# Fitting a nanobody to a rotifer bromodomain protein

A largely helical protein surface, rich in aliphatic and aromatic side chains with polar groups scattered among them, poses a problem of fit. A binder has to cover the oily parts without crowding them or stranding polar groups away from water. The target here is a bromo domain-containing protein from Rotaria sp. Silwood2, possibly a single domain of it, and the binder is a nanobody. All structures and binding outcomes are computed, and none is measured.

Target sequence: MAWPFQKPVDIKDVPNYYSIIKDPMDLTTLKTKVMNSKFKTICDYIRDVNKIFNNCRQFNPINSTFSQCANVVDNYFRQLLENLMIKDYN

Starting nanobody: QVQLQESGGGSVQAGGSLKLSCAASGRILAILLMGWFRQAPGQDREFVATILLNGGTLYADSVKGRFTISRDNAKNTGYLQMNSLKPEDTAVYYCAALIVESGYRLLLDVYWGQGTQVTVSS

This is the structural model for those sequences.
């Protein structure tokens, strides 16, 4: 499936991925960790979300569609976090 | 509790047009990506198009110039305008979205619709 970030990268599809990415993360693994209460703080959760975007940019060329998508999604996610903190404070 | 619902599928003659809709409902803080995939009988699901919150788009080579993806952020709805349809476009079309849920925990996940059939006869 071509939608980014959803599942762990399959080594059969991308043989060299785990030689480059030493701290993998994906949305399915992230959701499993939430459901198993593996995060003590929201900062730990956000750190794992950031791994998804950072790994995508590290593995893919800087001007690739995947890296550009990661940049845009990362910016939107960060804007949401800032708005939530501002809204909750006020 | 987030749900995606496709509509607008149906049957058309080759060369015709259809417009698909994907309405997202539930506890949604933001829809970061919306996209369309399709699956023909006996084939793997394939990427068709995606649109970002700010309007950036990406298309599969097989649909470039014929399909246009768009979104209405106020309605949490995405659209796929399909022109110059060919028999090989016949498939079940699935909407997908990368969504941040509103609520107690900030959840980022991918949601899928149940699919809508598009049939293009020669």

Numbering runs sequentially along each chain and follows no antibody scheme. Each trial is compared with the parent sequence, the best design up to that point. The starting nanobody has no reliably modelled position on the target.

## Trial 1: L108N

Is the effect of L108N on predicted affinity positive, negative, or null?

Prediction: Negative. The mutation puts a polar amide in place of an oily CDR3 side chain. Neither version docks convincingly, so contacts cannot explain the decline.

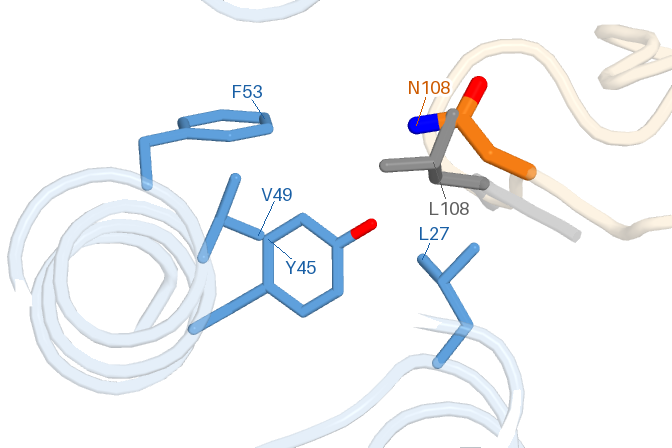
L108N near target L27, Y45, V49 and F53, with the old side chain gray, the new one orange and target residues blue, as in all the close-ups. Here and below, any dashes link polar atoms that lie close in one sampled model; only those that persist from model to model count as bonds in the text.

## Trial 2: L29V

Should I expect L29V to boost binding?

Prediction: No, expect no change. This CDR1 side chain becomes shorter but stays hydrophobic, and the binder's placement remains uncertain.

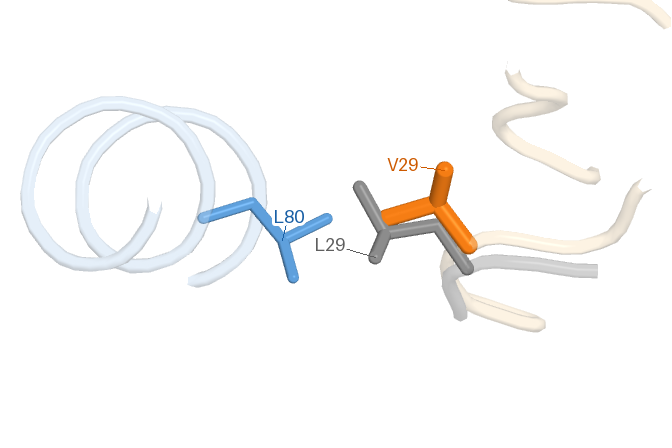
L29V near target L80.

## Trial 3: D109Q

After D109Q, does the binder hold the target more or less avidly?

Prediction: Apparently neither. Removing a negative charge from CDR3 leaves the complex as poorly defined as before.

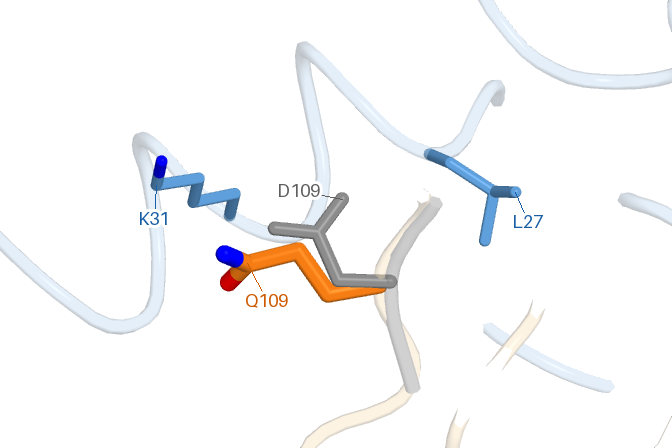
D109Q near target L27 and K31.

## Trial 4: L29P, L52I and A96I

Is the joint effect of L29P, L52I and A96I on predicted affinity positive, negative, or null?

Prediction: Negative. Proline constrains the CDR1 backbone, while the isoleucines bring branching close to the backbone in CDR2 and CDR3. No trustworthy arrangement emerges, and no single mutation can be blamed.

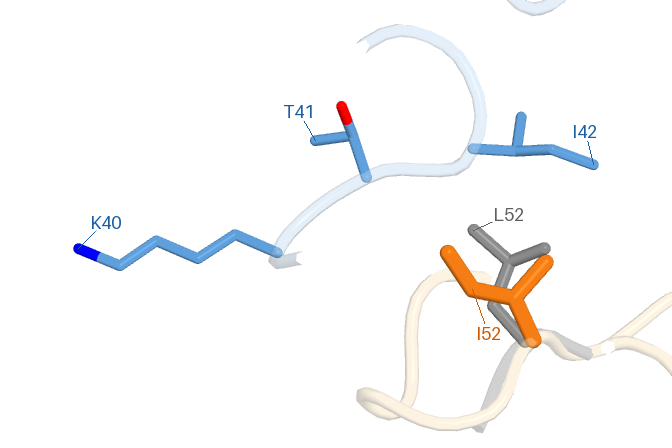
L52I near target K40, T41 and I42, with the old binder laid onto the new pose.

## Trial 5: N54S

Should I expect N54S to boost binding?

Prediction: No, expect a decline. Serine keeps this CDR2 position polar but has a shorter reach. Without a dependable model of either complex, the cause is unclear.

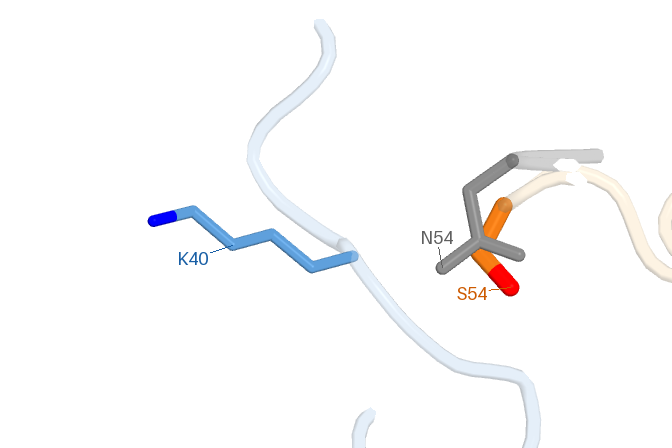
N54S near target K40, with the old binder laid onto the new pose.

## Trial 6: L33P, L58Y and D109S

After L33P, L58Y and D109S, does the binder hold the target more or less avidly?

Prediction: Less avidly, it seems. CDR1 gains a rigid proline, CDR2 gains an aromatic ring and CDR3 loses a charge. Docking remains unresolved, and this trial cannot separate their effects.

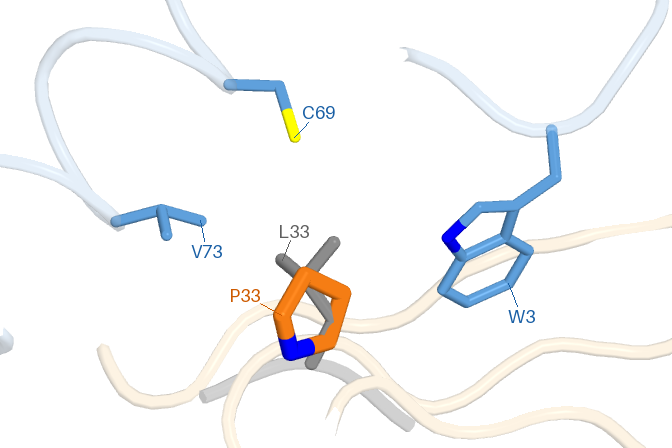
L33P near target W3, C69 and V73.

## Trial 7: D109S

Is the effect of D109S alone on predicted affinity positive, negative, or null?

Prediction: Null. The binder still has no settled placement. The previous decline therefore probably involves L33P or L58Y, and the starting nanobody remains the parent sequence.

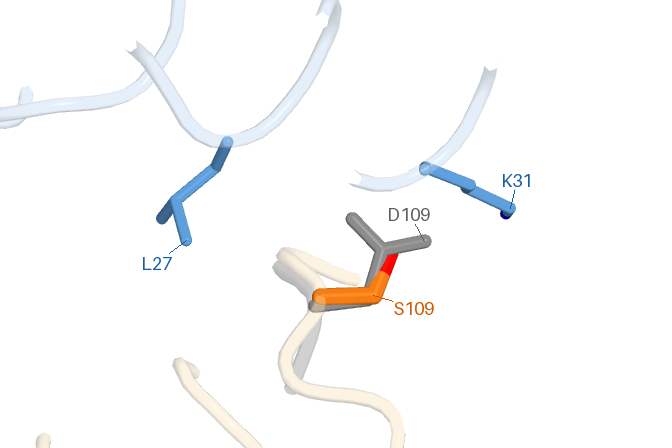
D109S near target L27 and K31.

## Trial 8: L33M

Should I expect L33M to boost binding?

Prediction: Yes, a large boost is likely. A well-defined complex appears, with binder M33 of CDR1 resting against target W3 and C69. Methionine is hydrophobic like leucine, but longer, unbranched and more flexible, which may let it fit between the target's N-terminal loop and a helix. L33M joins the parent sequence.

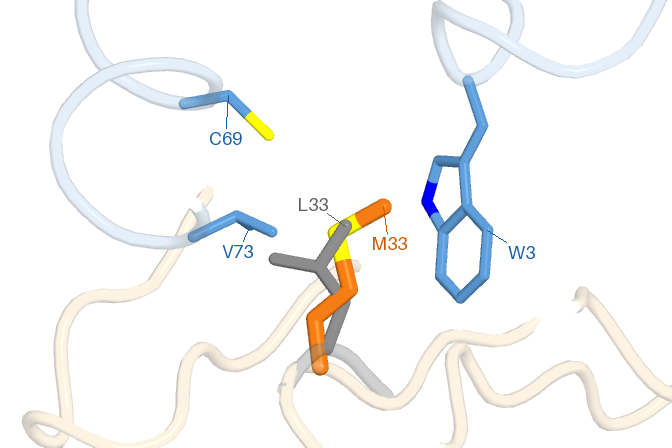
L33M near target W3, C69 and V73.

## Trial 9: L106P

After L106P, does the binder hold the target more or less avidly?

Prediction: Apparently neither; binding looks unchanged. The CDR3 leucine touches target L84 and makes a backbone hydrogen bond to target Y45. Proline gives up that bond but touches both L81 and L84, while binder L107 comes against Y45. The new packing may offset the loss, and the parent sequence keeps leucine.

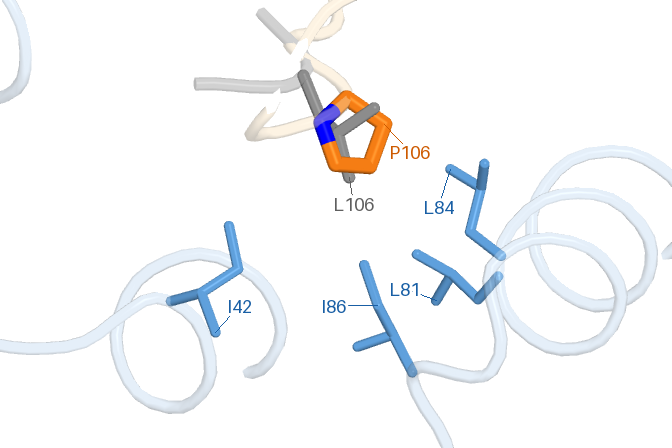
L106P near target I42, L81, L84 and I86.

## Trial 10: V110T

Is the effect of V110T on predicted affinity positive, negative, or null?

Prediction: Strongly positive. Valine at this CDR3 position lies against target W3 and Q6. Threonine, nearly the same shape but with a hydroxyl, still packs against W3 and hydrogen-bonds to both, which plausibly explains the gain.

Binder T50 loses its hydrogen bond to W3, but binder M33, L98 and W112 pick up target P4, F5 and W3, respectively. The target's N-terminal loop seems better seated, and V110T is carried forward.

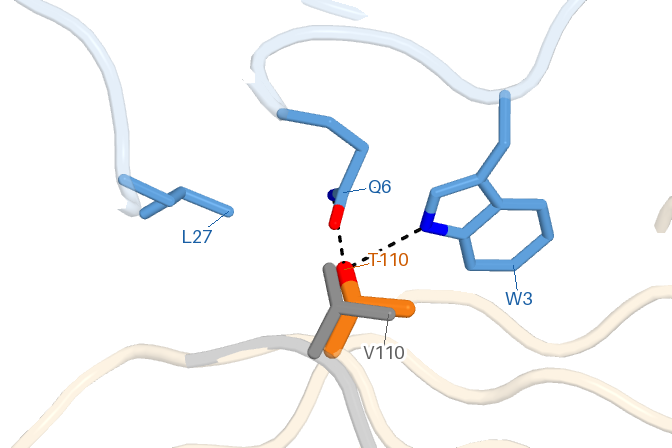
V110T near target W3, Q6 and L27.

## Trial 11: M33A

Should I expect M33A to boost binding?

Prediction: No, expect a steep decline. Methionine spans target W3, P4 and C69, whereas alanine reaches only W3. Binder F37 and W112 also lose W3, although L98 gains it and F37 shifts to target A2. Since leucine also fares far worse than methionine here, the position seems to need reach and shape as well as hydrophobicity.

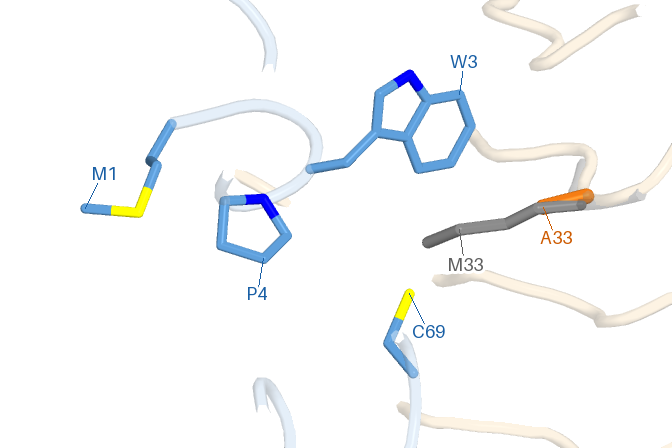
M33A near target M1, W3, P4 and C69.

## Trial 12: L98P, R105K and L106H

After L98P, R105K and L106H, does the binder hold the target more or less avidly?

Prediction: Much less avidly, it seems. In the parent sequence, L98 packs against target F5 and V73, R105 grazes V34, I42 and Y45, and L106 meets I42 and L84 while its backbone bonds to Y45. The mutant no longer docks reliably. Losing both leucines from an oily CDR3 interface is a plausible cause, but none of these mutations is tested alone.

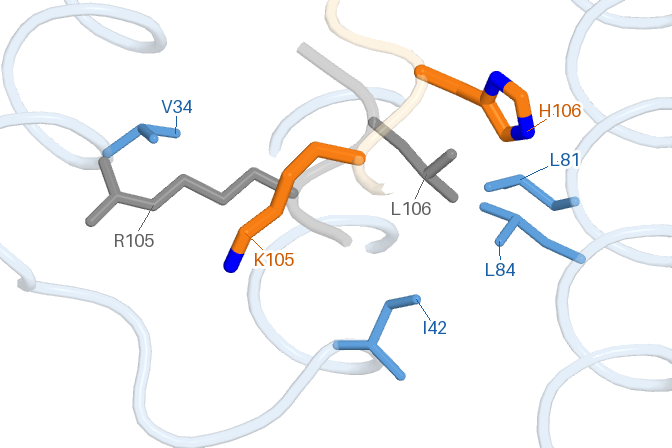
L106H and R105K near target V34, I42, L81 and L84.

## Trial 13: L52R

Is the effect of L52R on predicted affinity positive, negative, or null?

Prediction: Strongly negative. The CDR2 leucine covers target C69 and V72, and arginine keeps only V72. Binder T50 gains contact with target W3, but binder L98 loses F5 and binder W112 loses W3. A long, charged side chain probably suits this nonpolar helix face poorly and unsettles the packing nearby.

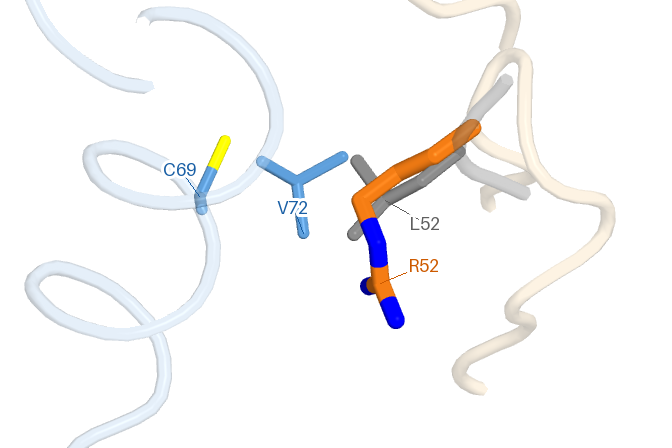
L52R near target C69 and V72.

## Trial 14: G56Q

Should I expect G56Q to boost binding?

Prediction: Yes, a boost is likely. Glycine at this CDR2 position makes no consistent contact, and glutamine only brushes target V72. So light a touch hardly explains the gain, though replacing flexible glycine may steady the loop. G56Q enters the parent sequence.

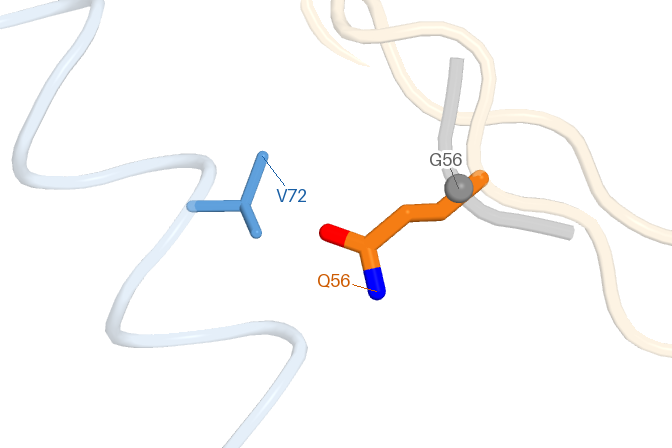
G56Q near target V72.

## Trial 15: L53I, L58F and S102L

After L53I, L58F and S102L, does the binder hold the target more or less avidly?

Prediction: More avidly, it seems. In CDR2, I53 keeps leucine's contact with target Y76, while F58 keeps T65 and trades M1 for Q68. In CDR3, L102 skims target L84, where serine had no regular partner.

Elsewhere, binder M33 gains target V73, T50 gains M1, and Q56 hydrogen-bonds to Q68. Binder L106 loses L84 and its backbone bond to Y45, and binder L107 also leaves Y45. Fuller coverage of the helix beside CDR2 may outweigh those losses, but the credit cannot be divided. All three mutations are kept.

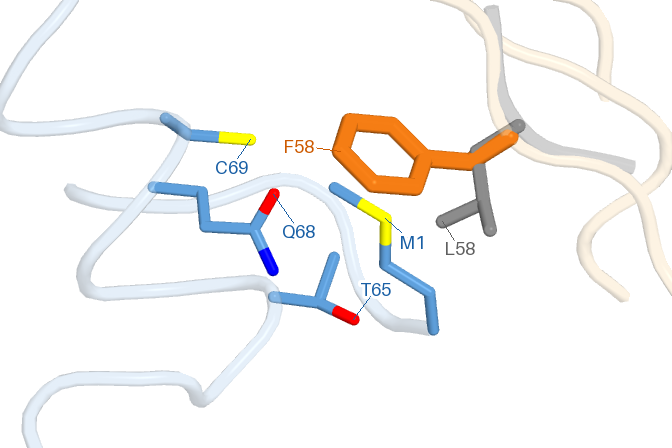
L58F near target M1, T65, Q68 and C69.

## Trial 16: L106I

Is the effect of L106I on predicted affinity positive, negative, or null?

Prediction: Null. Leucine now lies against target I42 and F77, and isoleucine shifts to L84. Binder L107 regains target Y45, while binder A30 loses L80 and R105 loses V34. As with proline, a broad oily patch seems to offer alternative partners. Leucine stays.

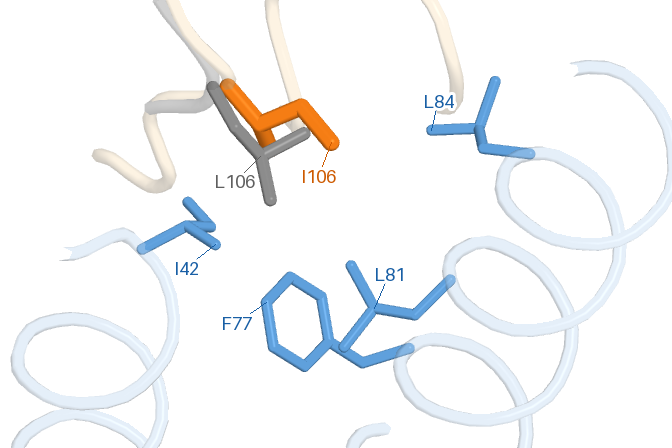
L106I near target I42, F77, L81 and L84.

## Trial 17: L108H

Should I expect L108H to boost binding?

Prediction: No, expect a sharp decline. The CDR3 leucine packs against target L27, and its backbone hydrogen-bonds to target Y45. Histidine loses that bond and only grazes L27 and K31. Binder M33, T50 and L98 also lose target P4, M1 and F5, respectively, despite new contacts from binder F47, T50 and F58. Together with L108N, this suggests that a polar side chain is a poor substitute here.

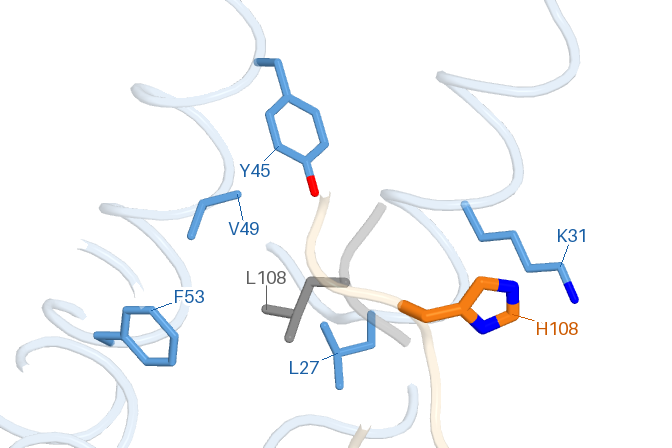
L108H near target L27, K31, Y45, V49 and F53.

## Trial 18: Q56S

After Q56S, does the binder hold the target more or less avidly?

Prediction: Apparently neither. Glutamine hydrogen-bonds to target Q68 and serine makes no lasting contact, so that bond seems dispensable. This fits the idea that the earlier gain comes from replacing glycine, without proving it. The parent sequence keeps Q56.

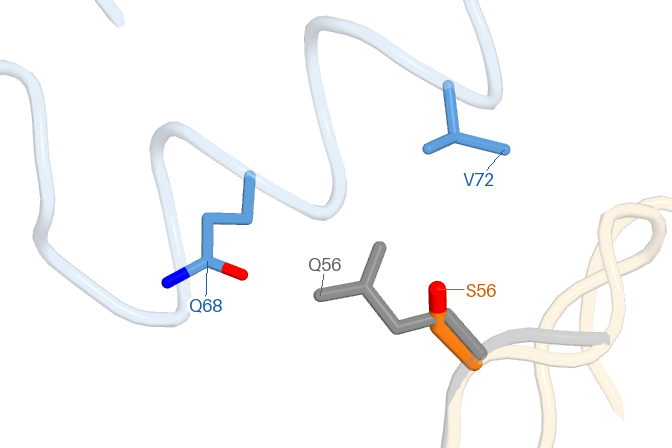
Q56S near target Q68 and V72.

## Trial 19: A96F

Is the effect of A96F on predicted affinity positive, negative, or null?

Prediction: Strongly negative. Both side chains touch target W3 from the base of CDR3. With phenylalanine, however, binder M33 loses target P4 and V73 and binder T50 loses M1, although binder F58 gains C69. The ring probably crowds the space around W3 and displaces neighbouring contacts.

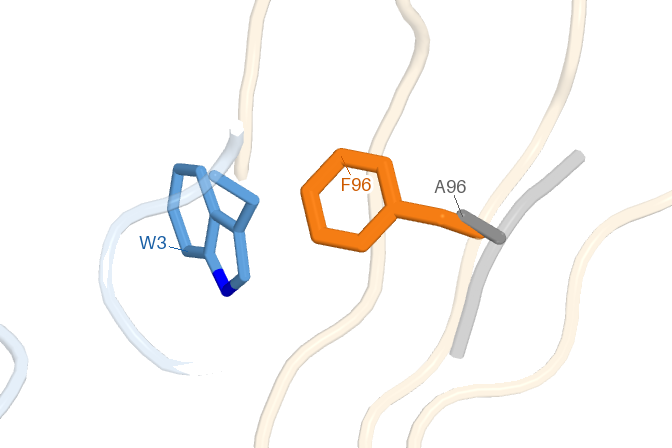
A96F near target W3.

## The resulting design

The best design comes from trial 15 and carries L33M, L53I, G56Q, L58F, S102L and V110T. It is predicted to bind far better than the starting nanobody, through a confidently modelled interface.

Final nanobody: QVQLQESGGGSVQAGGSLKLSCAASGRILAILMMGWFRQAPGQDREFVATILINGQTFYADSVKGRFTISRDNAKNTGYLQMNSLKPEDTAVYYCAALIVELGYRLLLDTYWGQGTQVTVSS

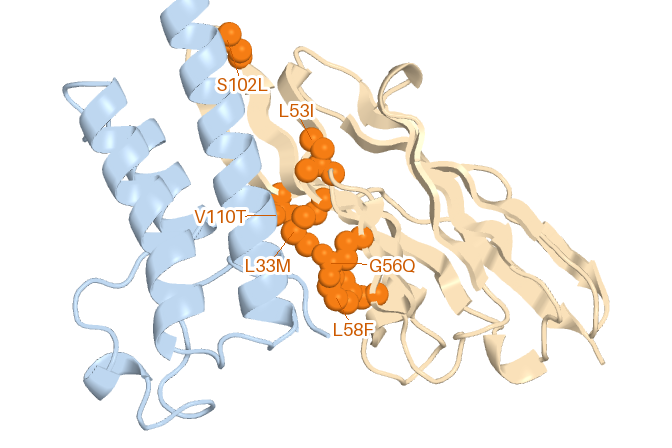
The whole final complex, with the target pale blue, the binder pale orange and the side chains that differ from the start as orange spheres.

## What does this target want from a binder?

The predictions favor a close fit around target W3, which is surrounded by binder M33, F37, A96, T110 and W112. Position 33 does best with flexible methionine, which also reaches target P4, C69 and V73. Position 96 does best with small alanine, and 110 with threonine, which both packs against W3 and hydrogen-bonds to it.

On the helices, they favor hydrophobic side chains, notably binder L52 against target C69 and V72, and binder L108 against target L27, with its backbone bonded to Y45. Binder I53 against Y76, F58 against T65 and Q68, and L98 against F5 and V73 extend the interface, though their separate contributions are unknown.

There is more freedom at binder position 106, which accepts leucine, isoleucine or proline, and at 56, where glutamine beats glycine and serine matches glutamine. Binder D109 forms a salt bridge with target K31 in the final model, but it is varied only before a stable pose appears, so its value remains open.

The predictions weigh against shrinking binder position 33, adding bulk at 96, placing arginine at 52, or making 108 polar.